Interviewer: The target is a transporter from the Pseudomonas syringae group: MKWYPILGVFTLAIMVGANAADKVEVSNLTVTDTASGKIHYIQGTAHNVSGAPLGFVALTFKLYDSEDNVVGNALAVGQGIGTNENYKFSTGTTLEFSRVELSSIETQ

The starting nanobody, numbered sequentially along its chain, is: DVQLVESGGGLVQPGGSLRLSCAASGFTVSTYTMGWFRQAPGKEREFIGAILANSVNAYYAVSEKGRFTISRDNSKNTLYLQMNSLRPEDTAVYYCAANSEVSGRFLDPSFYDYWGQGTLVTVSS

Here is the predicted structure of the unmutated complex.
């Protein structure tokens, strides 16, 4: 079964970064591997919709295996993102996973 | 029995370069979040940069403006801080720190459970 109810509901409903979810929109989330397959890059776009410059944005991704066990986290950090600007993030992890979920957004 | 030991500090002239080492034992450096901090006399401990657990990305304080580079050598279980274009304001005790977790709190010294004893860097003519 390919249901990910936690992805659709808990990513928005957990709202771990609810105060920051009103400030940053994340889109185009993809995973790209190196040729060796040893590094996995989690990539996407963070858009500052807060109405003000953001000095710091941290995106936390939970990583799951094929049995939906958490195998770890990855973090993408952006600094100095101006009002209404896009930050194209790319964070590399050596952890093996089948599914990635944005779990929180922190801003300063 | 987690231990961190910094080395490589010393006296360097303004504009010079220095590489600090942080030898780790009791854990594998690639599986821990590893950070560099410094503390000048009378000041709070200041974040320099970090590499997160199981990550290939390093993050730096904005104030460093590309002068510093963090790297790991897994064969030596060692974290490095390469410092270039050194200024008198860089004079401080430099610390490495570690935590097994990944968190946006990595800028905060209180996030780190393990600390080295520090190595003194003096930048002076």
């Amino acid at each position: 079964m390919k249901w990910y109810p936690i992805l659709g509901v808990f990513t928005l409903a957990i709202m771990v970064g609810a105060n920051a979810a009103d400030k940053v929109e994340v889109s185009n989330l993809t995973v790209t591997d190196t040729a060796s397959g040893k590094i996995h890059y989690i990539q996407g776009t963070a858009h500052n919709v807060s109405g003000a410059p953001l000095g710091f944005v941290a995106l936390t991704f939970k990583l799951y295996d094929s049995e939906d066990n958490v195998v770890g986290n990855a973090l993408a950090v952006g600094q100095g993102i101006g009002t209404n600007e896009n930050y194209k993030f790319s964070t590399g992890t050596t952890l093996e996973f089948s599914r990635v979920e944005l779990s929180s957004i922190e801003t300063q | 029995d987690v231990q961190l030991v910094e080395s490589g500090g010393g006296l360097v002239q303004p504009g010079g370069s220095l590489r600090l080492s942080c030898a780790a034992s009791g854990f594998t450096v690639s599986t821990y979040t590893m950070g560099w901090f410094r503390q000048a006399p009378g000041k709070e401990r200041e974040f320099i940069g970090a590499i997160l657990a199981n990550s290939v990305n390093a993050y730096y304080a904005v104030s460093e403006k590309g002068r510093f580079t963090i790297s790991r050598d897994n064969s030596k279980n060692t974290l490095y801080l390469q410092m270039n274009s050194l200024r008198p304001e860089d004079t401080a005790v430099y610390y490495c720190a570690a935590n097994s977790e990944v968190s946006g709190r990595f800028l905060d010294p209180s996030f780190y459970d393990y600390w080295g004893q520090g190595t003194l860097v003096t930048v002076s003519s």

Designer: All structures and outcomes here are computed, not measured experimentally.

Interviewer: The first variant pairs the binder swaps N57L and V102A. In CDR2, N57 hydrogen-bonds to the backbone of target S90 and G92 and touches T91; in CDR3, V102 meets target N73. Is binding better, or not?

Designer: It's predicted to be worse, so we keep the starting design. No reliable pose emerges. Leucine's side chain cannot make those hydrogen bonds, but the smaller alanine could also contribute.

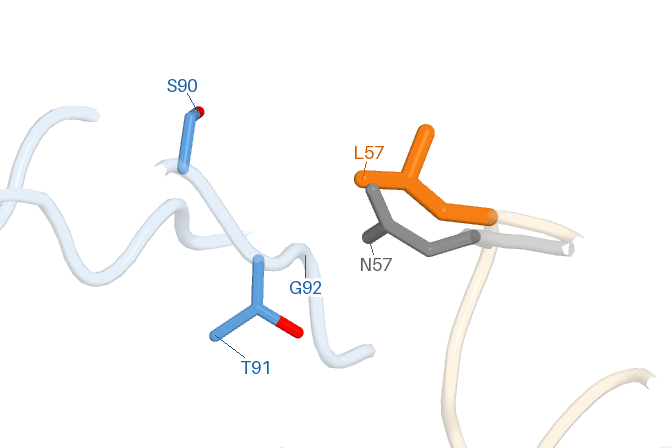
N57L beside target S90, T91 and G92, with the old side chain gray, the new one orange and target residues blue. Only one of the repeated predictions is pictured each time, with dashes for its possible hydrogen bonds; the text goes by what most predictions agree on, which may be fewer bonds.

Interviewer: What's your verdict on L52I, where CDR2 rests against target L75: help, hindrance or neither?

Designer: A predicted help, and this becomes the working design. I52 still meets L75, while binder V102 gains target A74 and L75. Branching closer to the backbone may seat the neighbouring loops more snugly.

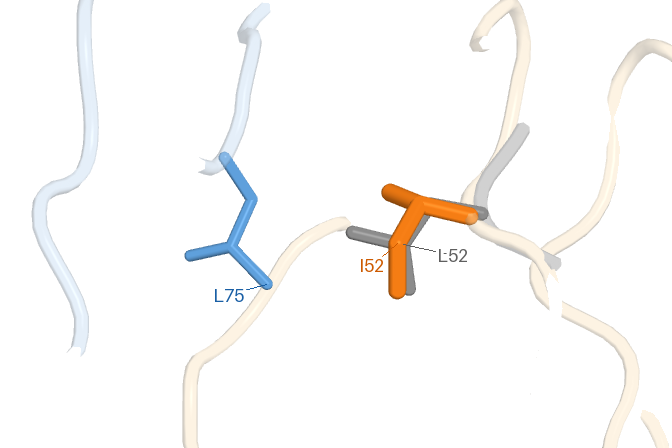
L52I beside target L75.

Interviewer: In CDR3, L107 touches target F56. Does L107F give better affinity than the working design has?

Designer: No, predicted affinity is about equal, so leucine stays. F107 also contacts F56. Binder N57 gains a hydrogen bond to target T91, while V102 loses target A74. Extra aromatic bulk seems to offer little here.

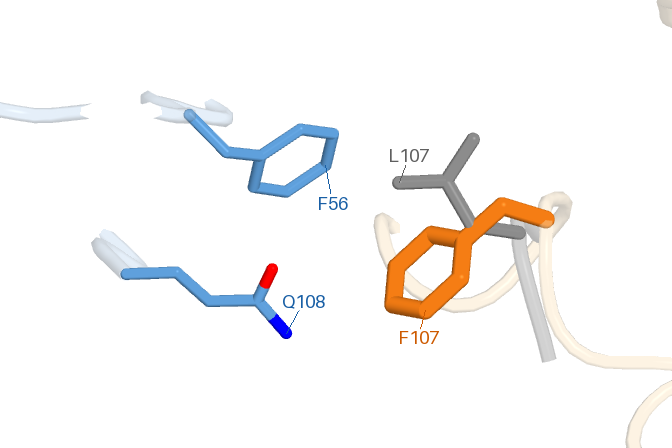
L107F with target F56 and Q108.

Interviewer: Tell me whether I52L with N54G affects binding. I52 touches target L75; N54, in CDR2, hydrogen-bonds through its backbone to target T93 and T94 and lies against L95.

Designer: It seems to: predicted binding weakens sharply, with no dependable pose. Neither swap is kept. Returning to leucine undoes an earlier gain, but this pair alone can't tell us what glycine costs.

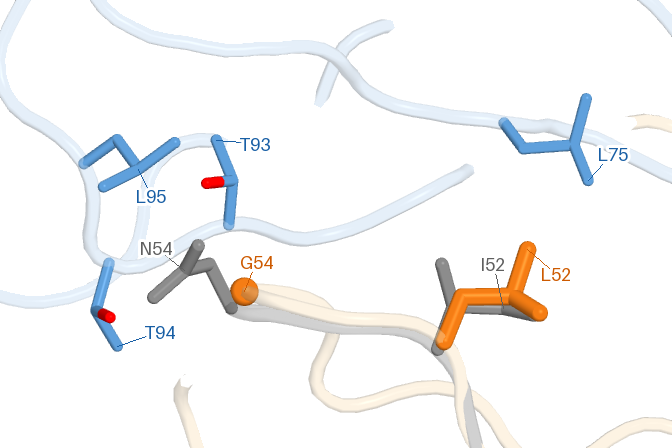
N54G and I52L with target L75, T93, T94 and L95.

Interviewer: Take N54G alone, beside target T93 to L95. Is binding better?

Designer: No, it's predicted to be far worse, again without a reliable pose. Glycine is damaging even with I52 present. Its flexibility may loosen the backbone that makes those hydrogen bonds.

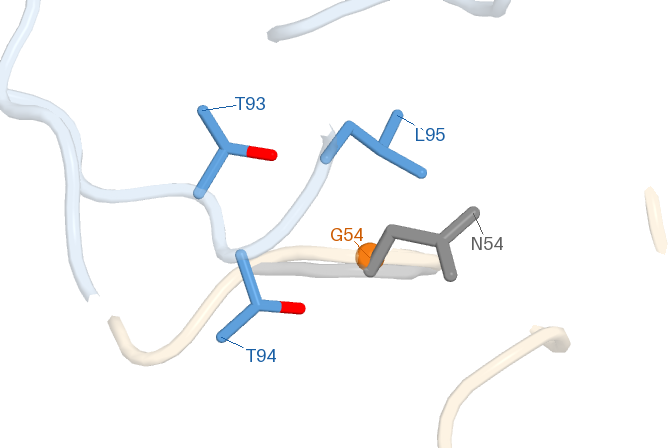
N54G with target T93, T94 and L95.

Interviewer: And N54T, facing the same target residues: help or hindrance?

Designer: A large predicted hindrance. There's no trustworthy pose to inspect, but threonine branches next to the backbone and may resist the loop shape asparagine allows.

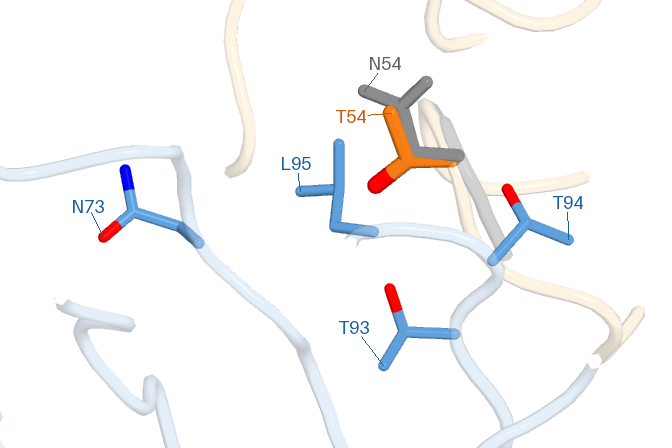
N54T laid onto the earlier design's pose, with target N73, T93, T94 and L95.

Interviewer: Does N54S give better affinity at that same patch?

Designer: No, poorer predicted affinity, so N54 stays. Serine preserves the backbone bonds and the contact with target L95, but binder N57 loses its packing against target T91, and V102 loses target A74. That suggests position 54 influences how the wider interface sits.

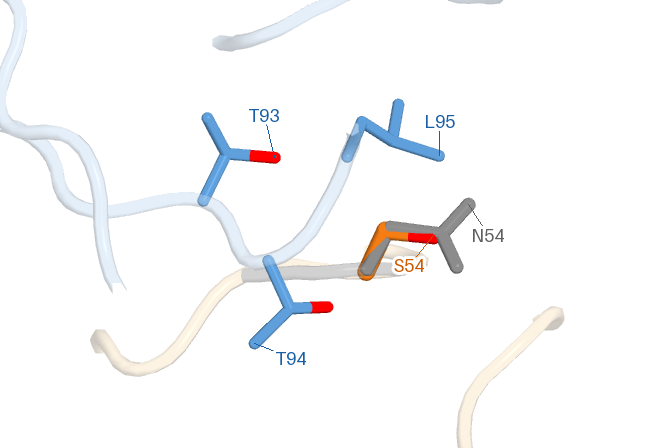
N54S with target T93, T94 and L95.

Interviewer: Now N54D comes with G104P. N54 has those same contacts, and G104, in CDR3, hydrogen-bonds through its backbone to target E106. Is binding affected?

Designer: Apparently: predicted binding improves, and both swaps enter the working design. D54 keeps asparagine's contacts and adds backbone bonding to target T94. P104 nestles against target F56, A58, L75 and E106 in place of glycine's hydrogen bond, and binder N57 gains a hydrogen bond to target T91. Aspartate may support the turn while proline stiffens CDR3 and fills space, but neither can take the credit alone.

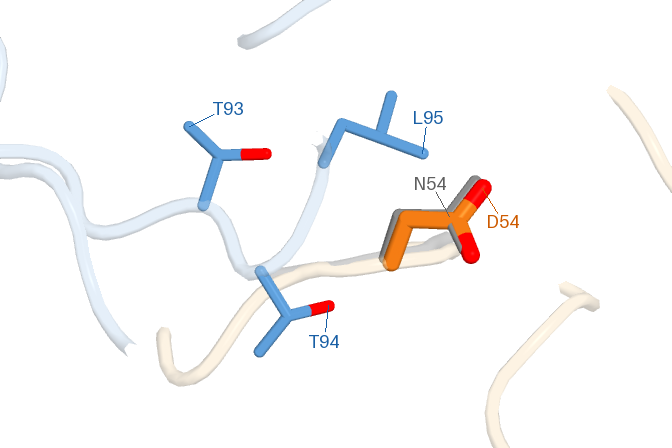
N54D with target T93, T94 and L95.

Interviewer: In CDR2, S55 hydrogen-bonds to the backbone of target G92. Is binding better after S55Y, or not?

Designer: It's predicted to be much worse, and serine stays. No convincing pose forms. Tyrosine also has a hydroxyl, but carries it beyond a large ring that probably cannot fit so close to the target strand.

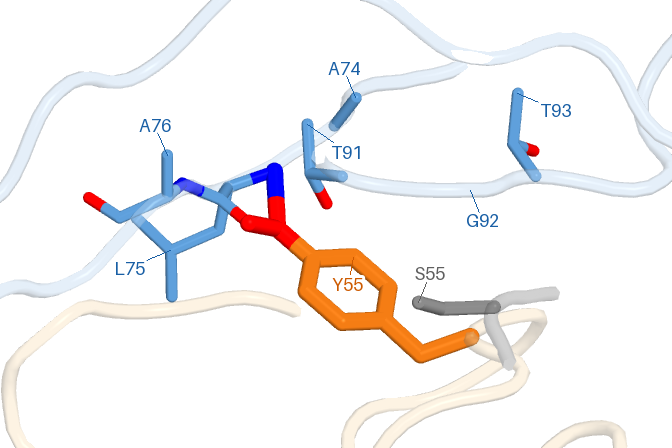
S55Y with target A74 to A76 and T91 to T93.

Interviewer: What's your verdict on D54L with Y59F? D54 contacts target T93 to L95. Y59, also in CDR2, hydrogen-bonds to the backbone of target L75 and V77 and leans on V77.

Designer: A major predicted hindrance, so neither is kept. The binder shifts: L54 meets target G92 and T93, and F59 meets target F56 and Q79. Despite new contacts elsewhere, binder S55 loses its bond to G92, and V56 leaves target I39 and Y41. Both swaps remove polar groups that may keep CDR2 aligned, and their effects can't be separated.

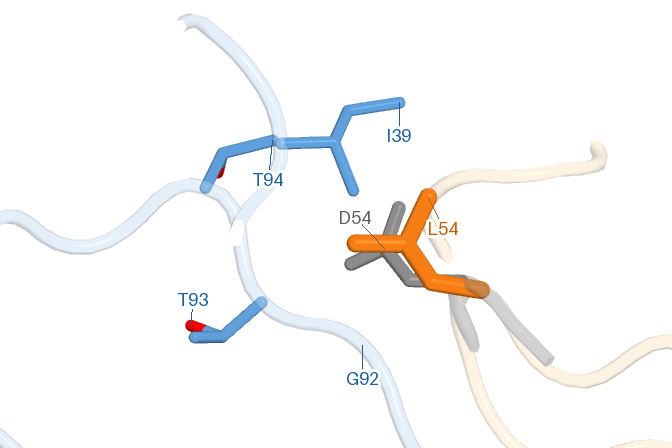
D54L with the old binder laid onto the new pose, showing target I39, G92, T93 and T94.

Interviewer: Does Y59H alone, replacing that tyrosine at target L75 and V77, give better affinity?

Designer: No, modelled affinity is poorer, so tyrosine stays. Histidine still touches V77 but makes neither backbone bond, probably because it lacks the reach. Binder N57 also loses its hydrogen bond to target T91, and V102 its contact with target A74.

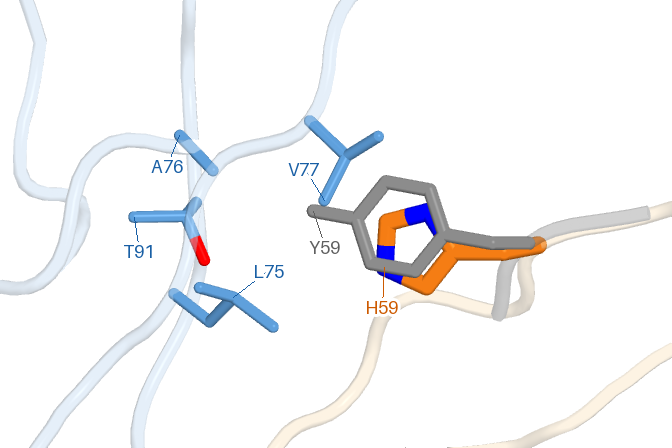
Y59H with target L75, A76, V77 and T91.

Interviewer: Tell me whether D54G, removing the aspartate beside target T93 to L95, affects binding.

Designer: It seems to: predicted binding weakens greatly, and D54 stays. Glycine retains backbone bonds to T93 and T94 but loses L95. Binder V62 gains target Q79, yet N57, Y59 and V102 each lose an interaction. Again, the side chain at 54 appears to organise more than its own contacts.

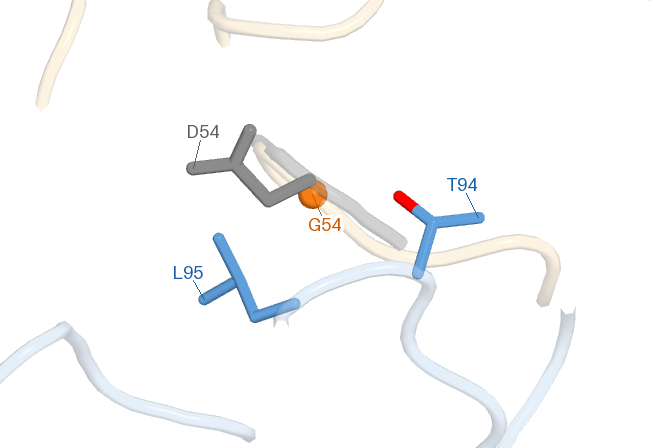
D54G with target T94 and L95.

Interviewer: Is binding better after N57Y with S103F? N57 hydrogen-bonds to target S90, T91 and G92, while S103, in CDR3, only grazes target L75.

Designer: No, it's predicted to be far worse, with no reliable placement, and both are dropped. Tyrosine could disrupt the close bonding at 57, though either new ring might crowd the interface.

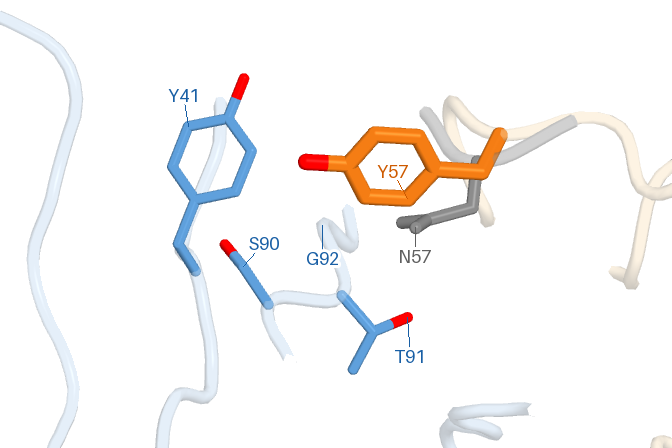
N57Y with target Y41, S90, T91 and G92.

Interviewer: Then N57D alone, against target S90 to G92: help, hindrance or neither?

Designer: Neither, really, in the prediction, so N57 stays. Aspartate keeps the packing and hydrogen bond at T91 and a bond to G92, but loses S90. A compact polar group of similar shape seems sufficient.

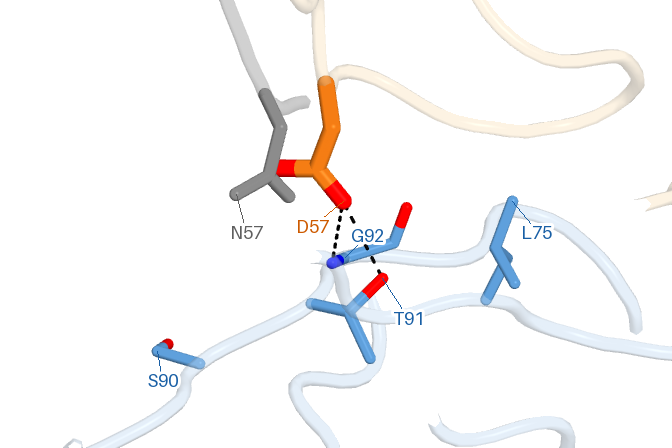
N57D with target L75, S90, T91 and G92.

Interviewer: In the working design, L107 only brushes target F56. Does L107R give better affinity?

Designer: Yes, better predicted affinity, and it's carried forward. Arginine lies against F56 and hydrogen-bonds to target Q108. Binder framework residues Y60 and V62 engage target Q79, and F106 gains target F56, although P104 loses target A58. Arginine's long chain and polar tip probably combine packing with a bond that neither leucine nor phenylalanine can offer.

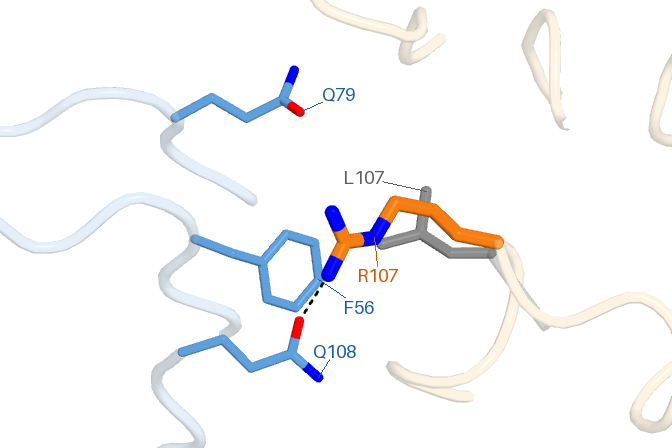
L107R with target F56, Q79 and Q108.

Interviewer: Does P104E with R107G affect binding? P104 touches target L75 and E106, and R107 holds target F56 and Q108.

Designer: It seems to: predicted binding weakens severely, with no credible pose, so neither is kept. Glutamate might be repelled by target E106, glycine removes arginine's side chain, and both could loosen CDR3. Their shares are unknown.

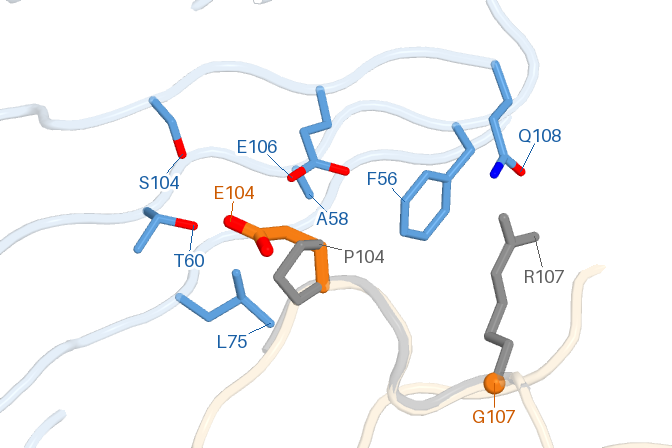
P104E and R107G laid onto the earlier design's pose, with target residues including F56, L75, E106 and Q108.

Interviewer: Which design ranks best overall?

Designer: The one carrying L52I, N54D, G104P and L107R, predicted to bind far better than the start, with a confidently modelled interface: DVQLVESGGGLVQPGGSLRLSCAASGFTVSTYTMGWFRQAPGKEREFIGAIIADSVNAYYAVSEKGRFTISRDNSKNTLYLQMNSLRPEDTAVYYCAANSEVSPRFRDPSFYDYWGQGTLVTVSS

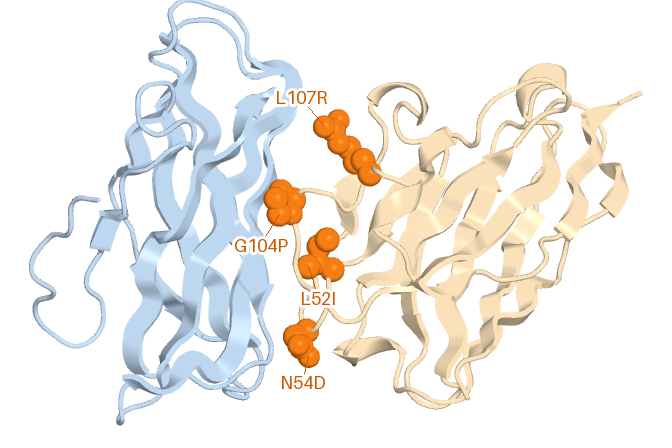
The whole final complex, with the target pale blue, the binder pale orange and side chains that differ from the start as orange spheres.

Interviewer: What does this target want from a binder?

Designer: The predictions favor compact polar CDR2 residues along target S90 to L95: aspartate or asparagine at 54, serine at 55, and asparagine or aspartate at 57. Between them, binder V56 pairs its backbone with target G92 and contacts I39 and Y41. Around target L75 and V77, they favor isoleucine at 52 and tyrosine at 59, whose hydroxyl reaches the target backbone.

In CDR3, V102 and F106 supply packing, and the predictions favor arginine at 107 against target F56 and Q108. Proline at 104 is favored too, though only assessed alongside another swap.

They argue against glycine, threonine or serine at 54, tyrosine at 55 and histidine at 59. Paired swaps suggest, less firmly, avoiding hydrophobic or bulky replacements at 54 and 57, and giving up both proline and arginine in CDR3.